Biochemist: The target is a DUF6974 domain-containing protein from Alphaproteobacteria: MTKLMNVTIQTFKTENEMELSISRWDGVKDQFMPLFRDAGLVRYSTSKVWNREGQFQLLHVFEYRDQEAAEACIPIWQKIETKWKEKIENVTSGYRGVLIDQFNFDHHHH

The starting design is a 70-residue minibinder: DFEDLTADELLKAAREAIGDDGEVVFHSGFFGLFFFFLVSLLSDKDISEKGREQAMEGLRQMLEYIRENQ

What is the site like?

Structural biologist: Target strands carry Thr8, Gln10, His60, Phe62, Arg96 and the stretch from Asn90 to Ser93. Helices contribute Trp25, Ala70, Glu71, Ile74, Trp77 and Glu81, and a loop adds Trp84. Every structure and change in binding here comes from computation, not measurement.

Biochemist: The first step puts E23N in the binder's first strand and L33R in its second helix. Could they cost it some grip?

Structural biologist: The starting design has no reliable placement, so the old contacts are unknown. No, the predicted grip stays about the same. The variant is equally hard to place, and we keep the original.

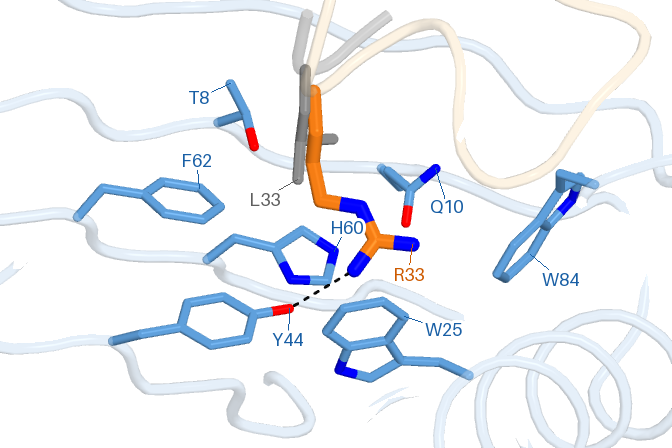
L33R near target Thr8, Gln10 and Phe62, with the old side chain gray, the new one orange and target residues blue. Each close-up shows one of several predicted models, with close polar atoms joined by dashes; a bond that most other predictions lack is treated as absent in the text.

Biochemist: Explain what F36E and S40D, both in the second helix, do to binding.

Structural biologist: Neither old residue has known contacts. Predicted binding is essentially unchanged. Glu36 meets target Thr92 and hydrogen-bonds to the Gly94 backbone, while Asp40 forms a salt bridge with target Arg96. Those plausible contacts bring no clear gain, so neither substitution stays.

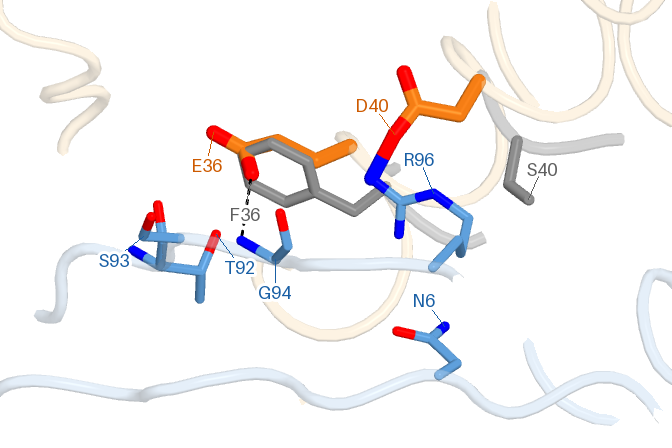
F36E and S40D with target Thr92, Gly94 and Arg96.

Biochemist: Do F36I and L41R, in that same helix, make it bind better?

Structural biologist: Again the old contacts are unknown. No, it is predicted to bind worse. The variant has no trustworthy placement either, so contacts cannot explain why.

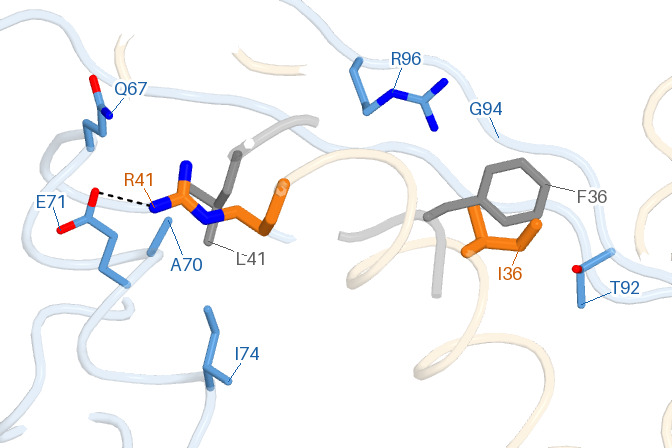
L41R and F36I with target Ala70, Ile74 and Thr92.

Biochemist: Should I expect F26S, in the first strand, to leave binding intact or change it?

Structural biologist: Phe26 has no established partner. Expect a large change for the better, making this the best design so far. The binder now settles, with Ser26 lying against target Asn90 and hydrogen-bonded to it backbone to backbone. Phenylalanine could make that bond too, so its bulk probably obstructed the strand pairing.

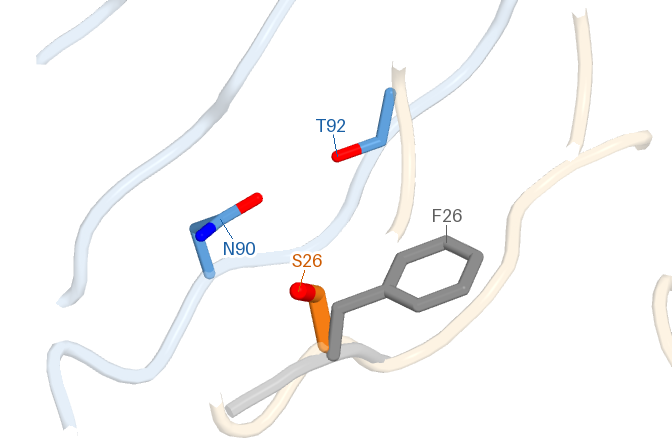
F26S with target Asn90 and Thr92.

Biochemist: Next, E23L with F31K: stronger or weaker?

Structural biologist: Glu23 rests on target Val91, and Phe31, in the second helix, on target Glu81. Weaker, by prediction. Leu23 makes a backbone hydrogen bond with target Thr92 and Lys31 a salt bridge with Glu81, but binder His27 loses its bond to target Glu89. The new bonds may not repay what is lost, and both substitutions are dropped.

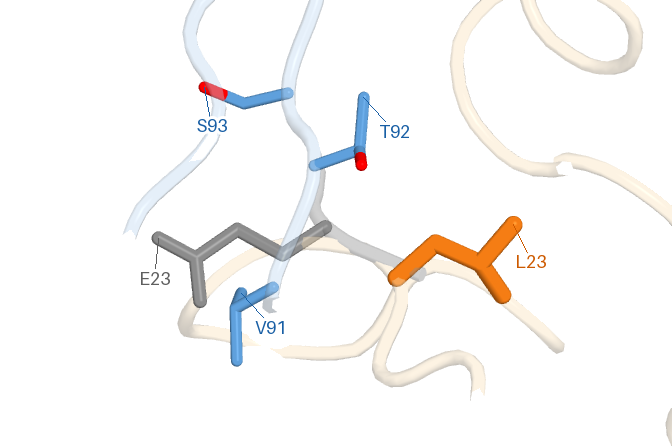
E23L with target Val91, Thr92 and Ser93.

Biochemist: Identify the impact of L33E and Y65K.

Structural biologist: Leu33 sits against target Thr8, Gln10, His60, Phe62 and Trp77; Tyr65, in the third helix, has no lasting contact. Predicted strength increases, and both substitutions carry forward. Glu33 hydrogen-bonds to Thr8 while still touching Phe62 and Trp77. Lys65 forms a salt bridge with target Glu81, despite the like charge of target Lys85 nearby. Either new polar pairing could be responsible.

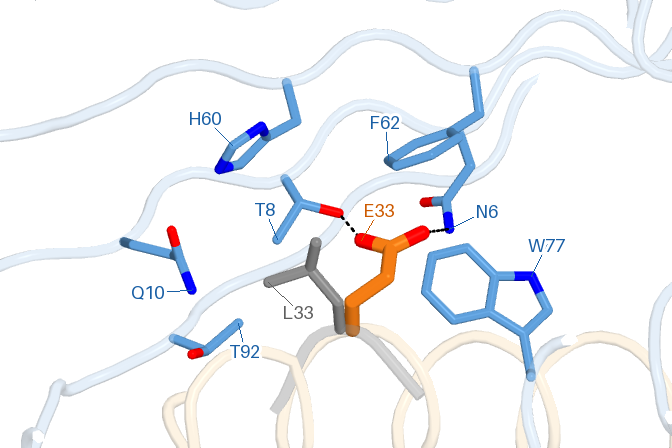
L33E with target Thr8, Phe62 and Trp77.

Biochemist: Could E33S and D44N loosen the grip?

Structural biologist: Glu33 has those three partners, and Asp44, in a binder loop, only grazes target Gln67. No, the modelled grip stays much as before. Ser33 gives up Trp77 but keeps the Thr8 bond, and Asn44 bonds to Gln67. Polarity may matter more than length at 33. The best design so far stands.

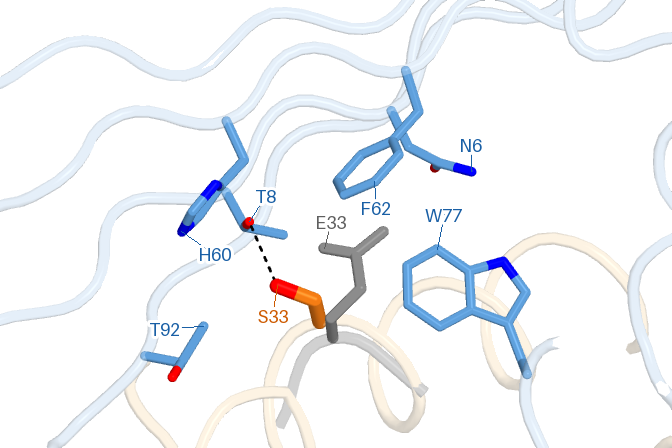
E33S with target Thr8, Phe62 and Trp77.

Biochemist: Explain what G29Q and F37H do.

Structural biologist: The backbone of loop residue Gly29 bonds to target Gln10 and Asn90. Phe37, in the second helix, contacts target Tyr64, Ala70, Cys73, Ile74 and Trp77. Predicted binding barely moves, so neither is adopted. Gln29 loses Asn90 but reaches target Ser21 and Trp84; His37 loses Cys73 and Ile74 but bonds to the Ala70 backbone. The trades seem to cancel.

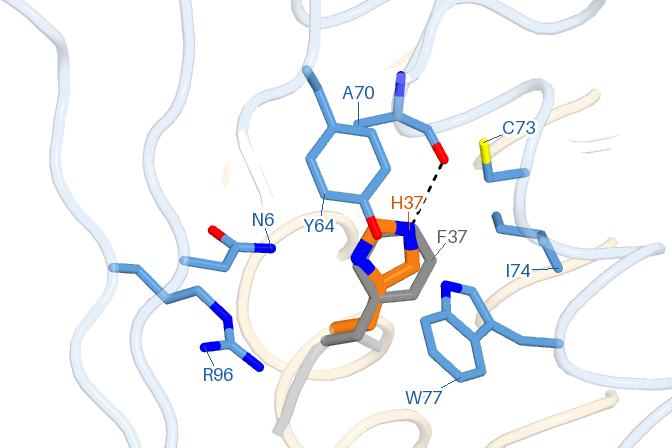
F37H with target Tyr64, Ala70, Ile74 and Trp77.

Biochemist: Does E33F with I47S improve binding?

Structural biologist: Glu33 bonds to target Thr8, and Ile47, in a loop, leans on target Glu71. No, it is predicted to bind far worse. Phe33 touches more of the target but cannot make the Thr8 bond, while Ser47 leaves Glu71 to bond with target Gln67. Either loss could matter.

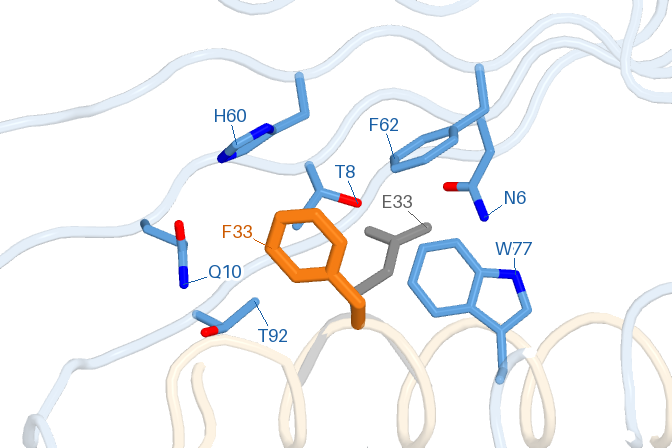
E33F with target Thr8, His60, Phe62 and Thr92.

Biochemist: With E33F and D44S, should I expect binding to hold or change?

Structural biologist: This starts again from Glu33 on target Thr8 and Asp44 brushing target Gln67. Expect a change for the worse, though a smaller one. Ser44 bonds to Gln67, and Phe33 again lacks the Thr8 bond. That points toward phenylalanine being unsuitable here, and suggests I47S added to the previous drop.

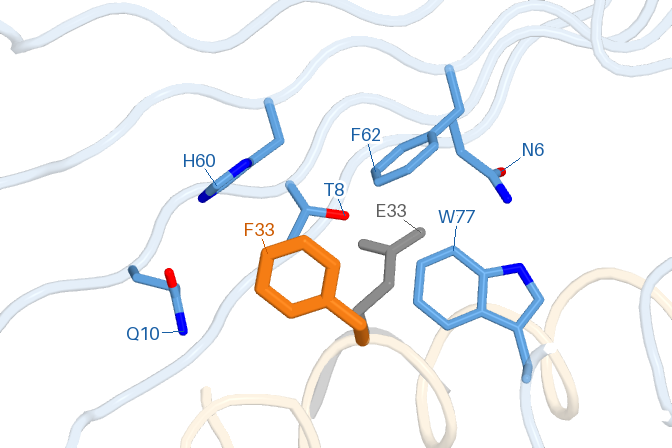
E33F with target Thr8, Gln10, Phe62 and Trp77.

Biochemist: F30Y alone: stronger or weaker?

Structural biologist: Phe30, in the loop after the first strand, nestles among target Trp25, His60, Trp77 and Trp84. Predicted binding is weaker. Tyr30 hydrogen-bonds to target Trp25 and Tyr44 but loses Trp84, and binder Ser26 loses a bond to target Thr92. Accommodating the hydroxyl may shift the ring and the neighboring strand.

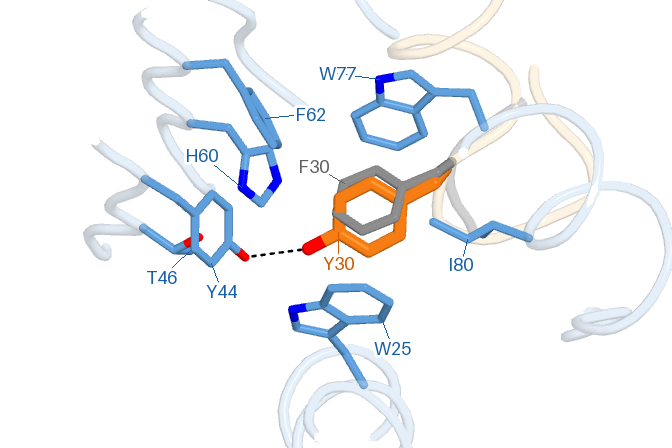
F30Y with target Trp25, Tyr44, His60 and Trp77.

Biochemist: Identify the impact of H27Y and F30M.

Structural biologist: His27, in the same loop, skims target residues Glu86 to Glu89, and Phe30 occupies its aromatic pocket. Computed strength is about the same, so neither stays. Tyr27 remains peripheral, while Met30 keeps all four pocket contacts and adds target Phe62. A long, flexible nonpolar chain can apparently stand in for the ring.

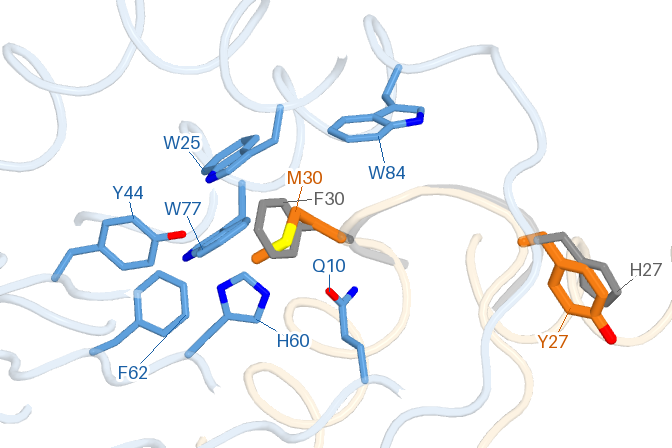
F30M and H27Y, with target Trp25, Phe62, Trp77 and Trp84.

Biochemist: Could F31L cost some grip?

Structural biologist: Phe31 now makes only glancing contact with target Glu81. Yes, the predicted grip loosens. Leu31 actually rests against Glu81, so the local contact doesn't explain it. Binder Ser26 loses its packing on target Asn90 and its bond to Thr92, hinting at an indirect effect.

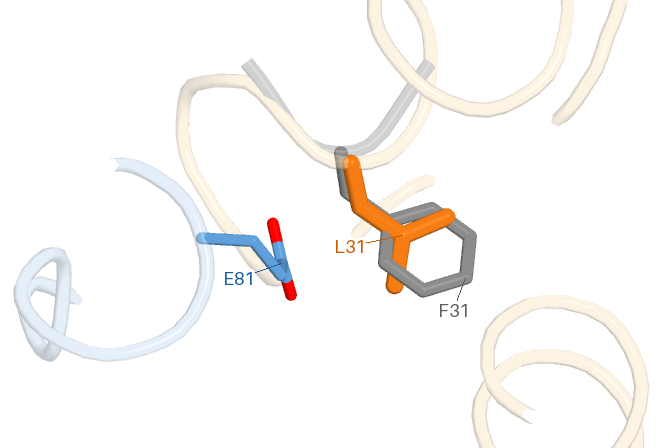
F31L with target Glu81.

Biochemist: Explain what V25H and F36L do.

Structural biologist: Binder Val25, in the first strand, touches target Glu89, and Phe36 covers target Thr92, Ser93 and Gly94. They enhance predicted binding and join the best design so far. His25 moves to target Val91, Leu36 keeps Thr92 and Ser93, binder His27 gains a backbone bond with target Ile88, and Phe30 reaches target Ile80. Although Ser26 loses some contacts, the loop may seat better. Neither substitution can be credited alone.

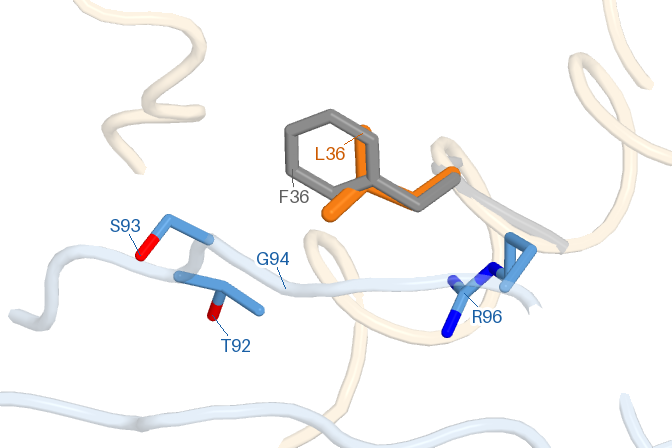
F36L with target Thr92, Ser93 and Gly94.

Biochemist: Do E33V and I47K make it bind better?

Structural biologist: Glu33 still bonds to target Thr8, and Ile47 still lies on target Glu71. No, the prediction is far worse. Val33 packs into place without the hydrogen bond, and Lys47 scarcely reaches Glu71 despite its opposite charge. Both steep drops replace Glu33 and Ile47 together, so both probably contribute.

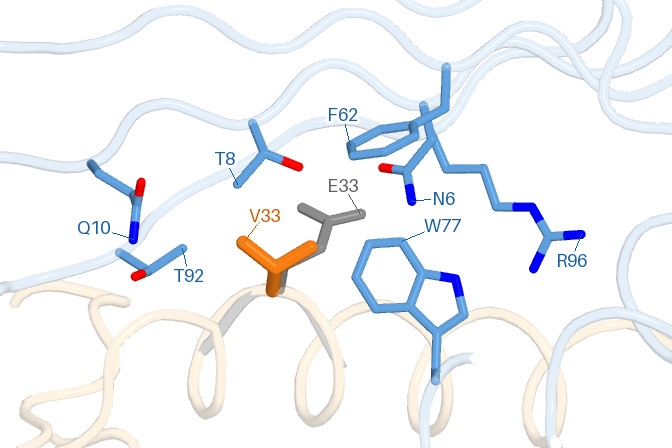
E33V with target Thr8, Gln10, Phe62 and Trp77.

Biochemist: Should I expect V24L and F30L to leave binding intact?

Structural biologist: Val24, in the first strand, pairs its backbone with target Thr92; Phe30 touches target Trp25, His60, Trp77, Ile80 and Trp84. Expect a change for the worse. Leu24 preserves the pairing, but Leu30 retains only Trp25 and Trp84. Leucine probably lacks the reach of phenylalanine or methionine.

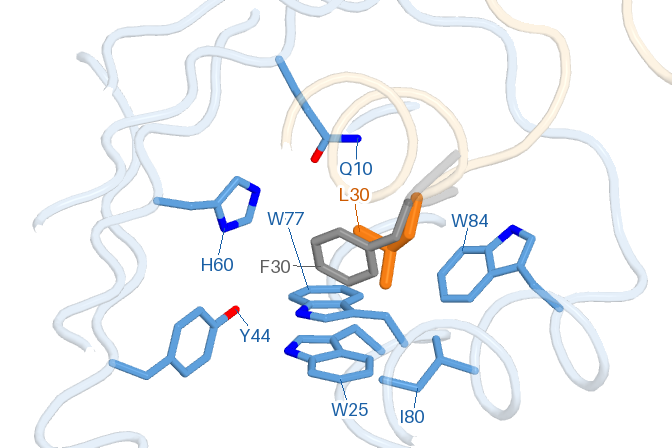
F30L with target Trp25, His60, Trp77 and Trp84.

Biochemist: V24I with H27P: stronger or weaker?

Structural biologist: Val24 pairs with target Thr92, while His27 touches target Lys87 and Glu89 and shares a backbone bond with Ile88. Stronger in the model, and both are kept. Ile24 adds packing against Thr92. Pro27 hardly touches the target, but binder His25, Ser26 and Ser28 settle against target Glu89, Asn90 and Lys87, respectively. The extra packing, or a loop stiffened by proline, may outweigh several lost hydrogen bonds.

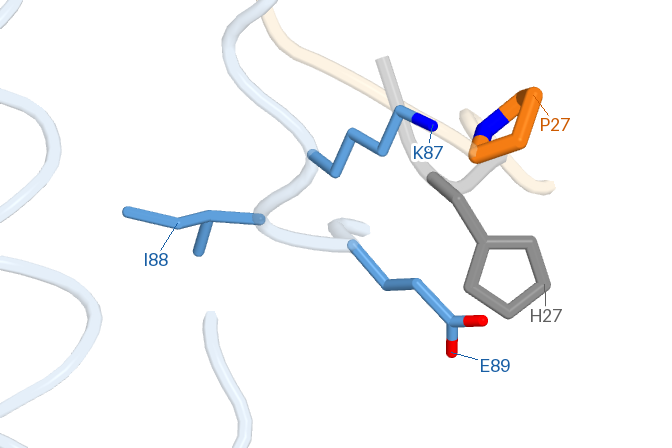
H27P with target Lys87, Ile88 and Glu89.

Biochemist: Identify the impact of F30A and Q54M.

Structural biologist: Phe30 contacts target Gln10, Trp25, His60, Trp77 and Trp84; Gln54, in the third helix, touches target Ile74. Predicted strength decreases. Met54 adds target Pro75, but Ala30 keeps only Trp84, and binder Glu33 loses a salt bridge with target Arg96. The emptied pocket is the likeliest cause.

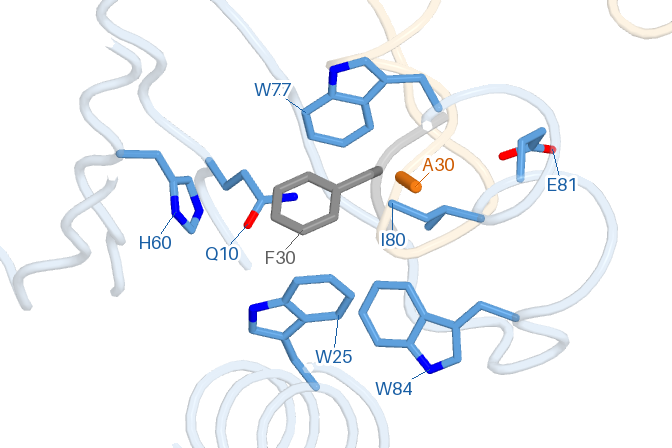
F30A with target Trp25, His60, Trp77 and Trp84.

Biochemist: Which design is best overall?

Structural biologist: The one carrying V24I, V25H, F26S, H27P, L33E, F36L and Y65K: DFEDLTADELLKAAREAIGDDGEIHSPSGFFGEFFLFLVSLLSDKDISEKGREQAMEGLRQMLEKIRENQ

It is predicted to bind far better than the start, with a confidently modelled interface.

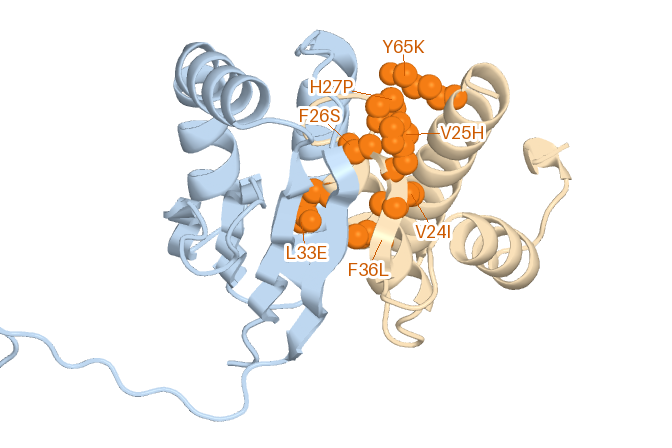
The final complex, with the target pale blue, the binder pale orange and side chains that differ from the start as orange spheres.

Biochemist: So what does this target want?

Structural biologist: The predictions favor a binder strand whose backbone pairs with target Thr92 and Asn90 through positions 24 and 26. A small serine at 26 is the clearest single gain. Position 30 wants phenylalanine, or perhaps methionine, filling the target's aromatic pocket, and 33 wants a polar side chain that bonds to target Thr8, with glutamate also reaching Arg96.

Around those, binder Phe34, Phe37, Leu38 and Leu41 cover the target helix surface from Ala70 to Glu81, Leu36 lies on the target strand, Ile47 and Ser48 hold target Glu71, and Lys65 pairs with target Glu81. Since most substitutions came in pairs, many individual roles remain inferences.

The predictions argue against phenylalanine at 26, tyrosine or short side chains at 30, phenylalanine or valine at 33, and replacing Phe31 or Ile47. They also warn against trusting a new hydrogen bond or salt bridge that comes at the expense of the surrounding fit.